Client: The target is YbiA, an N-glycosidase from Pseudomonadota, and the site is a patch of helices and adjoining loops.

Target sequence: MQQIEFYRANEKPYGVFSNLYKRPITFEGVEYPTSEHAYQAGKPRKDSVRAWLMAAPSPSLLAMAAHGLYVWDVHPDWSKTKFDRMKRVLQAKFTQHPDLQEILLSTGEARLVEVATVDNAVNRLWGEVKGVGKNMLGTLLMEVRSEIRASLVSSGTAKKKAPRRRSDTKRLAA

My starting minibinder, 64 residues long: DDDEIEEEKEPIELWIKYSEKFLKKEKKKGEDKDTIKYVEKFLDMLKGMKKKIIKMLKKENFID

Computed backbone of the complex, before any changes:
């Protein structure tokens, strides 16, 4: 199986898979500068803390600040909902930007892996360090890739293809 | 990278000003000591980054 590794947002062509890649998205009616902003906006309980976080000068500084929030300032269900939120954010990113969608689809069936160098719990959850980790970002990207591809195939069924015959056996012989 | 650092200068300065305003408001409330401590620590980090950028720009003679 082919594997495509990504990490830094400024690498080409696959830096677009990083949540730090600078491309605005609209998510739940709000425009965010990056998918990292859209993801982290779900974490704070207080509007003032959210506004403070969203004022960060870069998505990497945003992520750093958000990781330091105390448990009382984070929505109590965050640990249960963060993966669903990340997937929905990625769906928005790759459906709203045809150029990014084309890059994602161009990876075919390759395994997509976020490869980090710093060995910590966050990097082992969302990516891999020296081949070890859950690679949840890559997994969600591959799920979104598959869903978009399926949607395009459904659109393509409107092309003038002959109706598919049922796969009934030929019971007429013999 | 000098270009990467220069691009962060104005946003960092804006976030420093915003963070100082945020802290002033939260201290008046008097309830959120752990958030205040965390934001103060993060603000010190931002000020350190600003000093690093200014030092680089003076070395390159971009500002006085």
């Amino acid at each position: 199986m082919q594997q495509i590794e990504f990490y830094r947002a400024n690498e080409k062509p696959y830096g677009v898979f990083s949540n730090l890649y600078k491309r605005p998205i609209t998510f739940e009616g709000v425009e965010y500068p990056t998918s990292e902003h859209a993801y982290q906006a779900g974490k704070p309980r207080k509007d003032s803390v959210r506004a403070w976080l969203m004022a960060a000068p870069s998505p990497s500084l945003l992520a750093m600040a958000a990781h330091g929030l105390y448990v009382w300032d984070v929505h109590p269900d965050w640990s249960k909902t963060k993966f669903d939120r990340m997937k929905r954010v990625l769906q928005a990113k790759f459906t709203q930007h045809p150029d990014l969608q084309e890059i994602l689809l161009s990876t075919g069936e390759a395994r997509l892996v976020e490869v980090a160098t710093v060995d910590n719990a966050v990097n082992r959850l969302w990516g891999e360090v020296k081949g070890v980790g859950k690679n949840m970002l890559g997994t969600l990207l591959m799920e979104v890739r598959s869903e978009i591809r399926a949607s395009l195939v459904s659109s393509g069924t409107a092309k003038k293809k002959a109706p598919r015959r049922r796969s009934d056996t030929k019971r007429l012989a013999a | 990278d000098d270009d990467e650092i220069e691009e962060e200068k104005e946003p960092i300065e804006l976030w420093i000003k915003y963070s100082e305003k945020f802290l002033k408001k939260e201290k008046k409330k008097g309830e959120d000591k752990d958030t205040i401590k965390y934001v103060e620590k993060f603000l010190d980090m931002l000020k350190g980054m600003k000093k690093k950028i200014i030092k680089m720009l003076k070395k390159e003679n971009f500002i006085d």

How do the two meet?

Consultant: Two binder helices lie across a largely nonpolar surface that includes target Trp52, Pro57, Leu61, Met64 and Ala65, with Lys46, Trp72 and Asp73 nearby. Every structure and every effect on binding here comes from a predictive model, not from measurement.

Client: Each round alters the running best, initially the starting design. The first changes binder Phe22 to Leu and Asp32 to Ala. Phe22 rests against target Ser48 and Trp52, and Asp32 forms a salt bridge with target Lys46. Does affinity improve?

Consultant: No, predicted affinity drops sharply. No reliable binding arrangement emerges. Losing either the aromatic ring or the charge pair could be responsible.

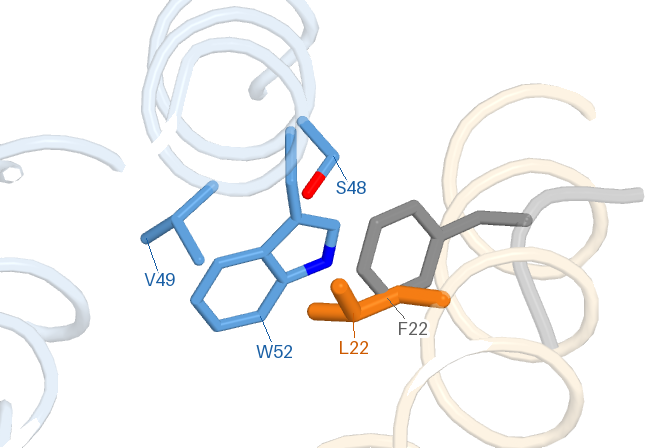
Binder Phe22 to Leu beside target Ser48, Val49 and Trp52, with the old side chain gray, the new one orange and target residues blue. The close-ups each come from a single predicted structure, whose polar contacts are dashed; the text counts only contacts that most of the models share.

Client: Next come Phe22 to Asp and Tyr38 to Lys. Tyr38, on the second helix, touches target Trp52 and Gly68 and hydrogen-bonds to the Ala65 backbone. Where does this land relative to the running best?

Consultant: Far below it, with no dependable placement predicted. Charges probably substitute poorly for rings against target Trp52.

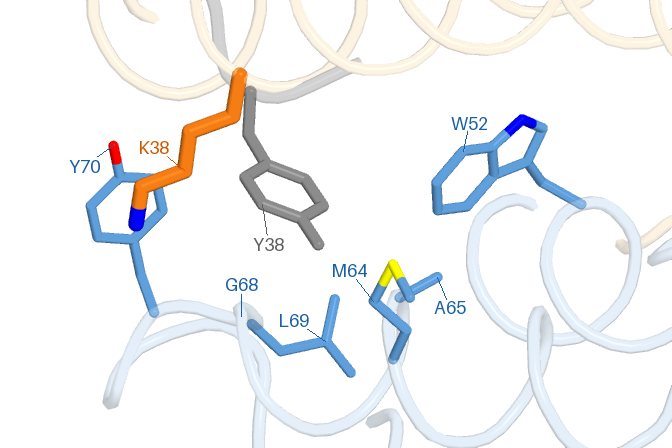
Tyr38 to Lys, overlaid on the earlier pose, near target Trp52, Ala65 and Gly68.

Client: Characterise the effect of Phe22 to His with Phe42 to Leu. Phe42 sits against target Trp52, Met64 and Ala65.

Consultant: Strongly unfavourable for modelled binding, and the binder's position becomes uncertain. Histidine is more polar and leucine smaller, so both may weaken the nonpolar cover around target Trp52.

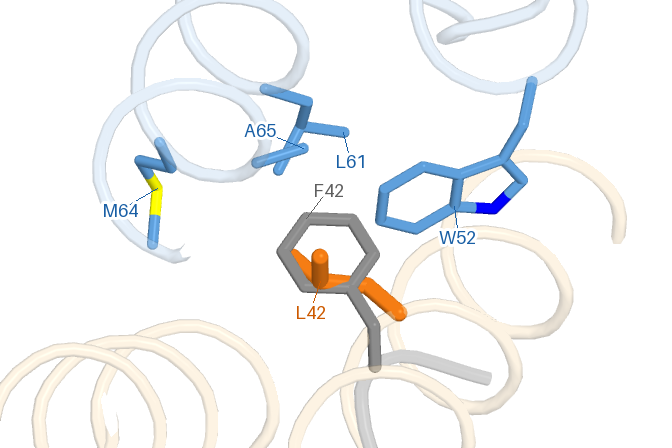
Phe42 to Leu beside target Trp52, Leu61, Met64 and Ala65.

Client: Binder Ser19 hydrogen-bonds to target Trp52, and Thr35 touches target Trp72. Up, down or flat for Ser19 to Phe with Thr35 to Met?

Consultant: Far down, in the prediction, with no convincing docked structure. Phenylalanine may be too bulky for the serine's place, though methionine could contribute.

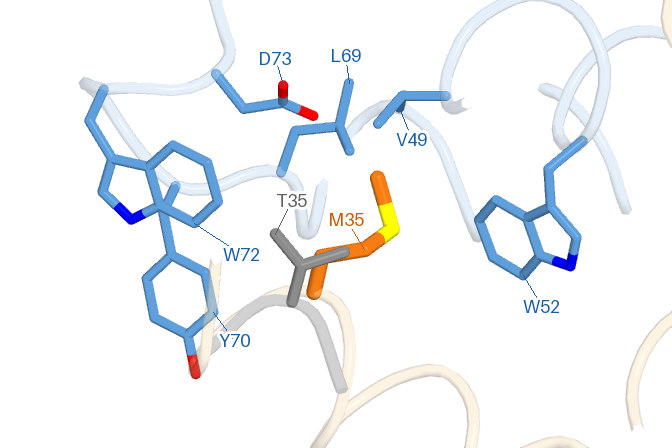
Thr35 to Met, overlaid on the earlier pose, near target Val49, Trp72 and Asp73.

Client: How would binding shift with Tyr18 to Ile and Tyr38 to Phe? Tyr18 touches target Trp52 and Ala55, while Tyr38 has that backbone hydrogen bond.

Consultant: It is predicted to stay about level, so the starting design remains. The binder shifts, and Ile18 keeps only target Ala55. Phe38 loses the hydrogen bond but adds target Leu69 and Trp72, which may offset the losses.

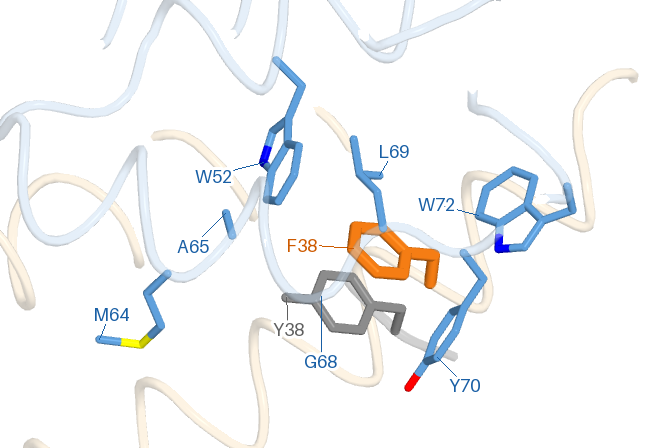
Tyr38 to Phe among target Trp52, Gly68, Leu69 and Trp72.

Client: What consequence do Glu7 to Gln and Pro11 to Asp have? Glu7 has no lasting target contact, and Pro11 meets target Pro57.

Consultant: Predicted binding becomes stronger, and both changes carry forward. Gln7 still has no steady partner and Asp11 still meets target Pro57, so these contacts don't explain it. Removing a proline may steady the first helix.

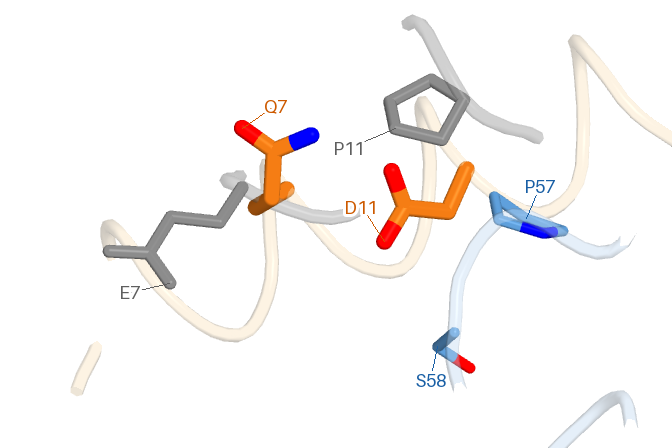
Pro11 to Asp and Glu7 to Gln, with target Pro57 and Ser58.

Client: Do Lys29 to Arg and Thr35 to Leu improve affinity? Lys29 has no steady target partner, and Thr35 now hydrogen-bonds to target Asp73.

Consultant: Yes, predicted affinity improves greatly, making this the running best. Leu35 rests against target Asp73, while Arg29 stays unengaged. Binder Glu26 gains a salt bridge to target Lys46, and binder Tyr18 and Phe22 reach target Ala51 and Val49 respectively, though some contacts elsewhere go. Leucine may help the helices settle better, but its share can't be separated from arginine's.

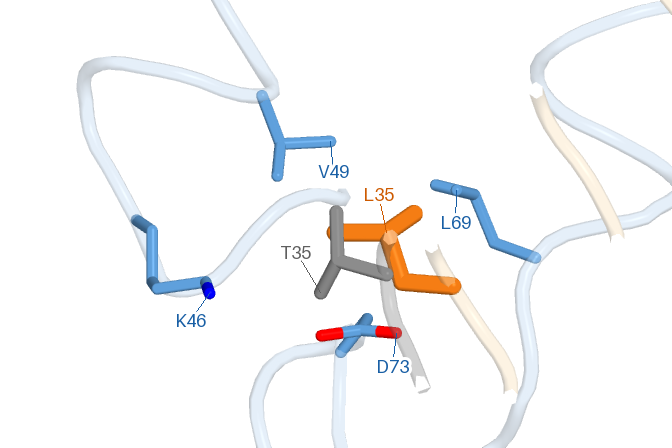
Thr35 to Leu near target Lys46, Val49, Leu69 and Asp73.

Client: Where does Leu35 to Lys with Tyr38 to Leu land? Leu35 touches target Asp73, and Tyr38 now hydrogen-bonds to the backbone of target Met64 and Ala65.

Consultant: Far below the running best, as modelled. Lys35 moves to target Ser48. Leu38 touches target Trp52, Leu69 and Tyr70 but makes neither hydrogen bond. Losing the tyrosine's anchoring and adding a nearby charge could both hurt.

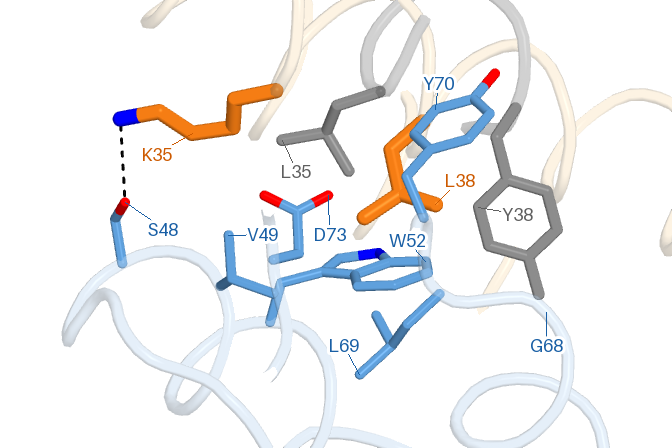
Tyr38 to Leu and Leu35 to Lys, with target Ser48, Trp52, Leu69 and Asp73.

Client: Characterise Ile12 to Arg with Ser19 to Asp. Ile12 only grazes target Pro57, and Ser19 bonds to target Trp52.

Consultant: Unfavourable: computed binding suffers. Arg12 just brushes target Leu61. Asp19 keeps the hydrogen bond and lies against target Trp52, but binder Trp15 loses its bond to that residue's backbone, and binder Tyr18 loses contact with it. A charge there may unsettle its neighbours.

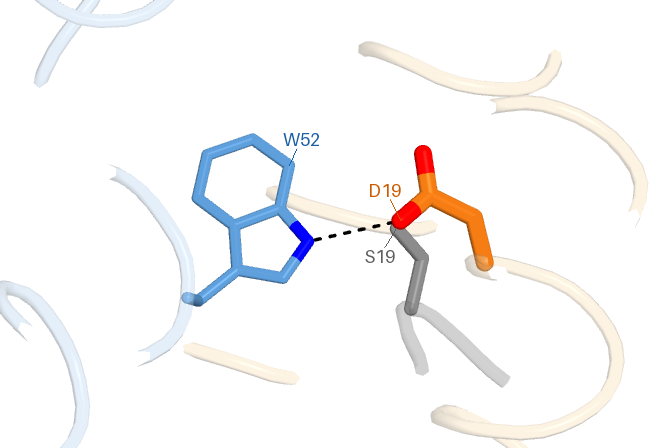
Ser19 to Asp beside target Trp52.

Client: Up, down or flat for Ser19 to Asp with Phe22 to Glu? Both old residues contact target Trp52, and Phe22 also meets target Ser48 and Val49.

Consultant: Predicted binding goes steeply down. The binder moves, and although Asp19 retains the hydrogen bond, Glu22 finds no lasting partner. Two carboxylates probably suit this nonpolar patch badly.

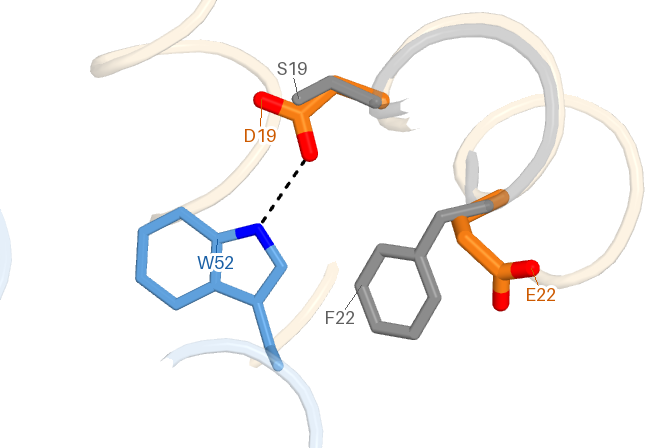
Phe22 to Glu and Ser19 to Asp near target Trp52, with the old binder overlaid on the new pose.

Client: How would binding shift with Leu35 to His and Leu46 to Met? Binder Leu35 lies against target Asp73, and binder Leu46 hardly reaches target Leu61.

Consultant: It is expected to weaken greatly. His35 meets target Val49 instead, Met46 holds no contact, and binder Trp15 loses its backbone bond to target Trp52. Histidine may fit less well than leucine, or methionine may disturb the binder's own packing.

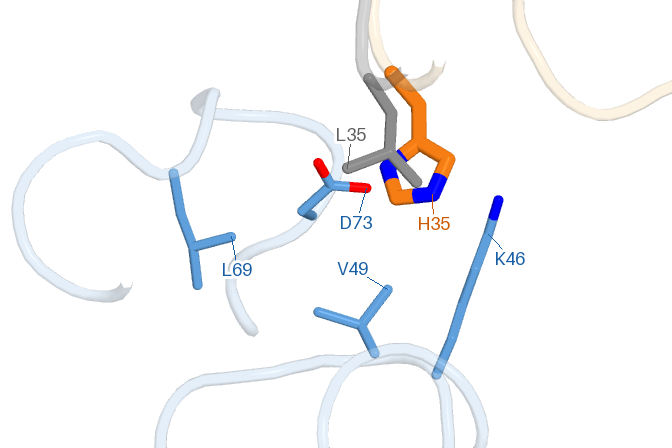
Leu35 to His near target Lys46, Val49, Leu69 and Asp73.

Client: What follows from Glu26 to Val and Asp34 to His? Glu26 pairs with target Lys46, and Asp34 lies against target Tyr70 and Trp72.

Consultant: Modelled binding becomes weaker. His34 keeps both aromatic neighbours, but Val26 has no steady partner, so the lost salt bridge is a plausible cause.

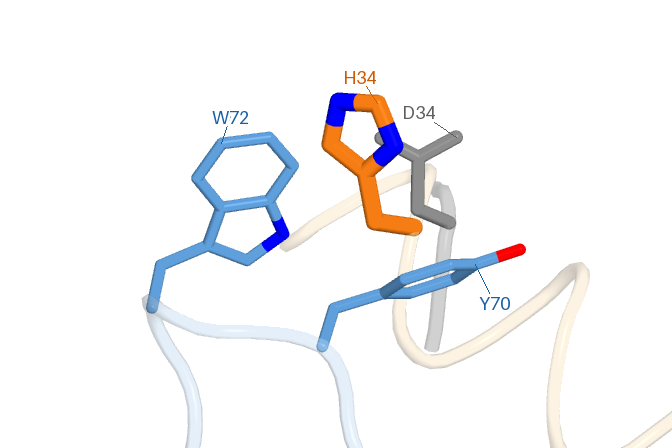
Asp34 to His beside target Tyr70 and Trp72.

Client: Does affinity improve with Ser19 to Phe and Leu35 to Asn, replacing partners of target Trp52 and Asp73 respectively?

Consultant: No, predicted affinity falls a long way, and no trustworthy pose remains. Both rounds with Phe19 end like this, which suggests crowding, although neither isolates it.

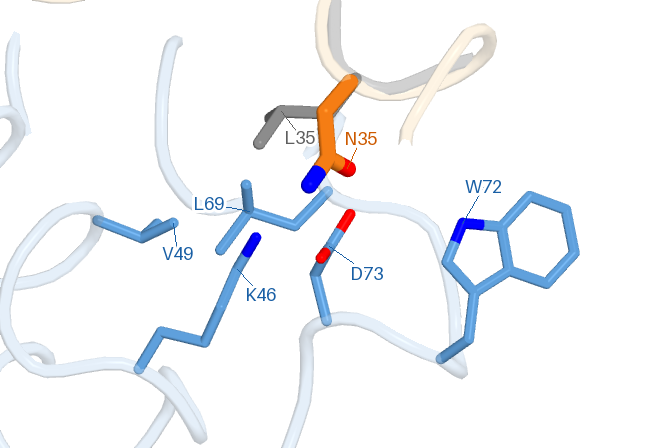
Leu35 to Asn, overlaid on the earlier pose, near target Val49, Trp72 and Asp73.

Client: Where does Phe22 to Met with Leu46 to Met land? Phe22 spans target Ser48, Val49 and Trp52, while Leu46 skims target Leu61.

Consultant: Far below the running best in predicted binding. The pose moves, Met22 keeps only target Trp52, and Met46 makes no steady contact. A flexible chain seems a poor replacement for the flat ring, though Met46 may share the blame.

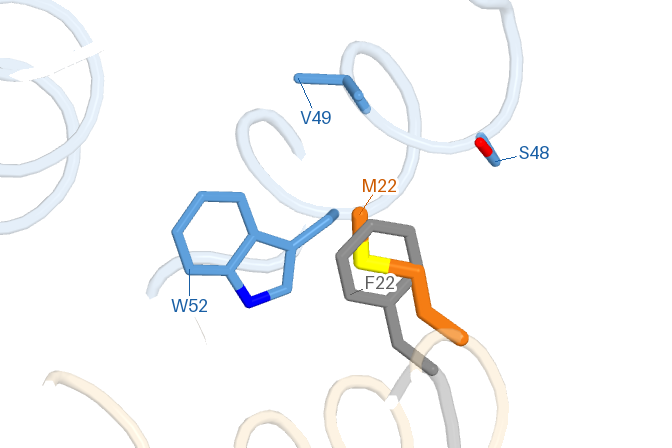
Phe22 to Met beside target Ser48, Val49 and Trp52.

Client: Characterise Asp11 to Ile with Glu26 to Met. Asp11 touches target Pro57, and Glu26 has its salt bridge to target Lys46.

Consultant: Very unfavourable, by the prediction. Ile11 still touches target Pro57, while Met26 disengages. Binder Glu31 picks up target Lys46, apparently without compensating. Losing either acidic side chain could matter.

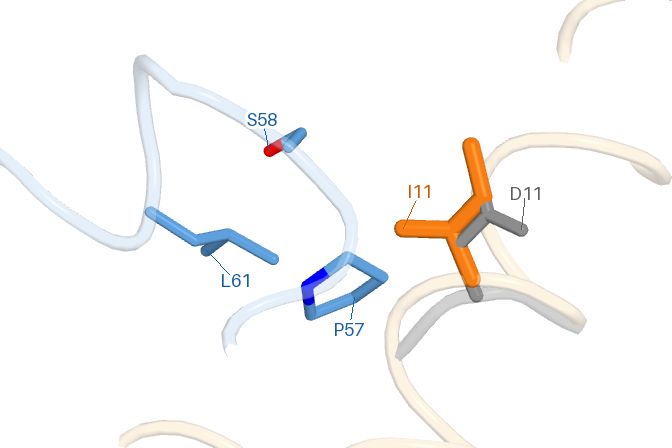
Asp11 to Ile near target Pro57, Ser58 and Leu61, with the old binder overlaid on the new pose.

Client: Up, down or flat for Asp32 to Lys with Phe42 to Trp? Asp32, in the binder's loop, now hydrogen-bonds to target Trp72 near the like-charged Asp73. Phe42 meets target Trp52, Met64 and Ala65.

Consultant: Computed binding goes far down. Lys32 only grazes target Trp72. Trp42 adds target Leu61, but binder Tyr18 loses target Ala51 and Trp52. The larger ring may displace its neighbours, and the loop's lost hydrogen bond may also count.

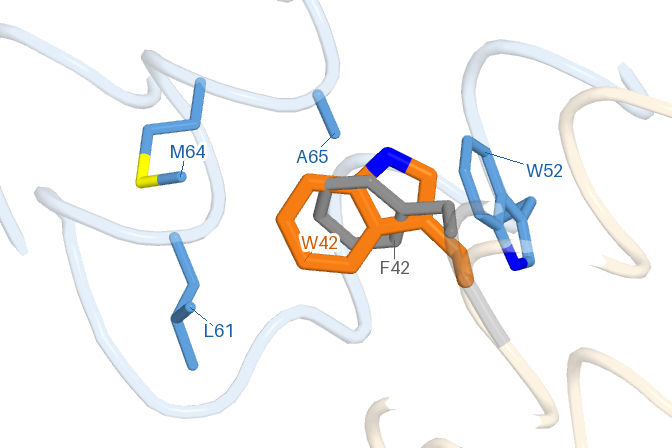
Phe42 to Trp among target Trp52, Leu61, Met64 and Ala65.

Client: How would binding shift with Asp34 to Glu and Leu35 to Ile? Asp34 touches target Tyr70 and Trp72, and Leu35 target Asp73.

Consultant: It is predicted to weaken. Glu34 loses target Tyr70, Ile35 adds target Val49, and binder Tyr38 loses its bond to the target's Met64 backbone. With the chemistry conserved, side-chain length or branching probably matters.

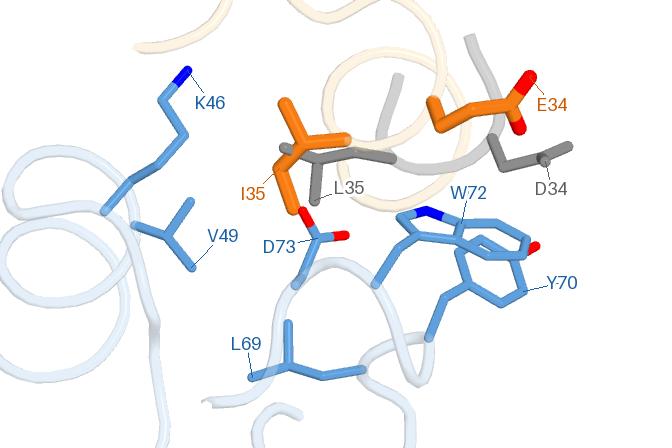
Leu35 to Ile and Asp34 to Glu, with target Val49, Tyr70, Trp72 and Asp73.

Client: What consequence do Glu26 to Asp and Asp34 to Gly have? The first replaces target Lys46's partner, the second the neighbour of target Tyr70 and Trp72.

Consultant: Modelled binding becomes much weaker. Neither new residue holds a target contact. Aspartate is probably too short to reach the lysine, and glycine removes a side chain and may loosen the helix.

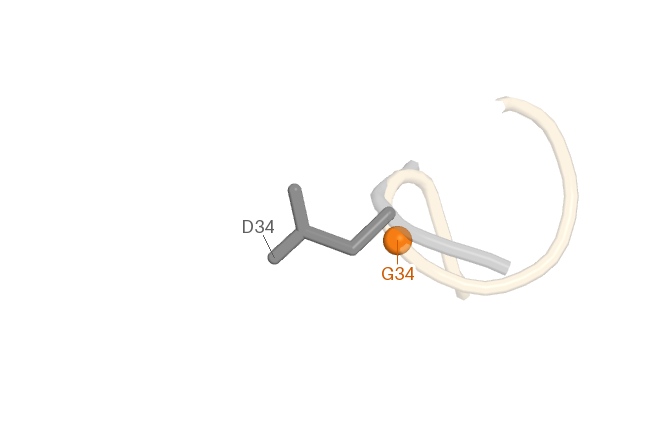
Asp34 to Gly, with the old binder overlaid on the new pose and no target residue close enough to draw.

Client: Do Trp15 to Phe and Ser19 to Thr improve affinity? Trp15 touches target Trp52, Ala55, Ala56, Pro57, Leu61 and Ala65 and bonds to the Trp52 backbone. Ser19 also hydrogen-bonds to that tryptophan.

Consultant: Yes, predicted affinity improves, and both changes are kept. Phe15 gives up the backbone bond and target Ala55 but retains the rest. Thr19 keeps its hydrogen bond and adds packing against target Trp52. Binder Ile12 and Leu14 now settle on target Leu61 and Pro57 respectively. The smaller ring and extra methyl group may together allow a snugger fit.

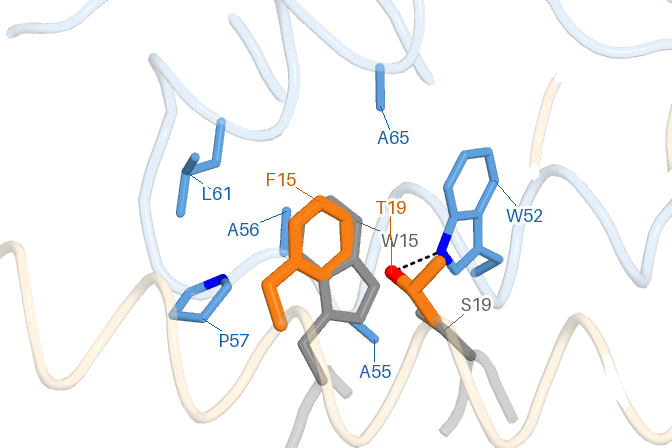
Trp15 to Phe and Ser19 to Thr, with target Trp52, Ala55, Pro57 and Leu61.

Client: Which design is best overall?

Consultant: That one, predicted to bind far better than the start. It carries Glu7 to Gln, Pro11 to Asp, Trp15 to Phe, Ser19 to Thr, Lys29 to Arg and Thr35 to Leu.

Final sequence: DDDEIEQEKEDIELFIKYTEKFLKKEKKRGEDKDLIKYVEKFLDMLKGMKKKIIKMLKKENFID

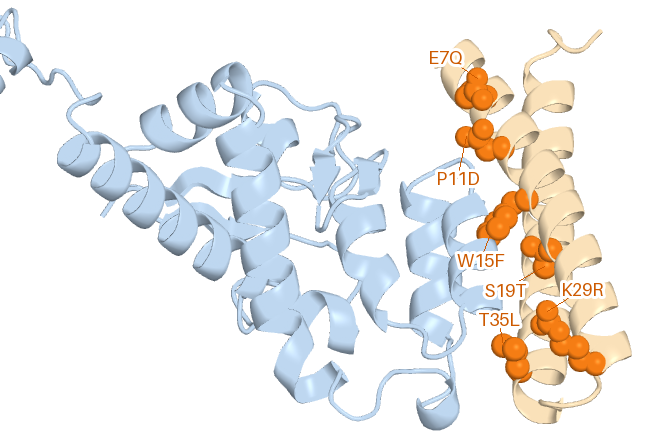
The whole final complex, with the target pale blue, the binder pale orange and side chains that differ from the start as orange spheres.

Client: So what does this target want from a binder?

Consultant: The predictions favour an uncharged, largely aromatic enclosure around target Trp52, built from binder Phe15, Phe22, Tyr38, Val39 and Phe42, with a small hydroxyl-bearing residue such as threonine at 19. Position 38 seems to need its ring more than its hydroxyl.

At the edges they favour binder Leu35 against target Val49 and Asp73, binder Asp34 against target Tyr70 and Trp72, and binder Asp11 by target Pro57. They also favour acidic side chains near target Lys46: in the final model, binder Asp32 makes that salt bridge while binder Glu26 hydrogen-bonds to target Ser48.

They argue against replacing binder Phe22, putting a large ring or negative charge at 19, resizing Phe42, putting lysine, histidine or asparagine at 35, or shortening or neutralising Glu26. Because the changes all come in pairs, each single-position preference remains an inference.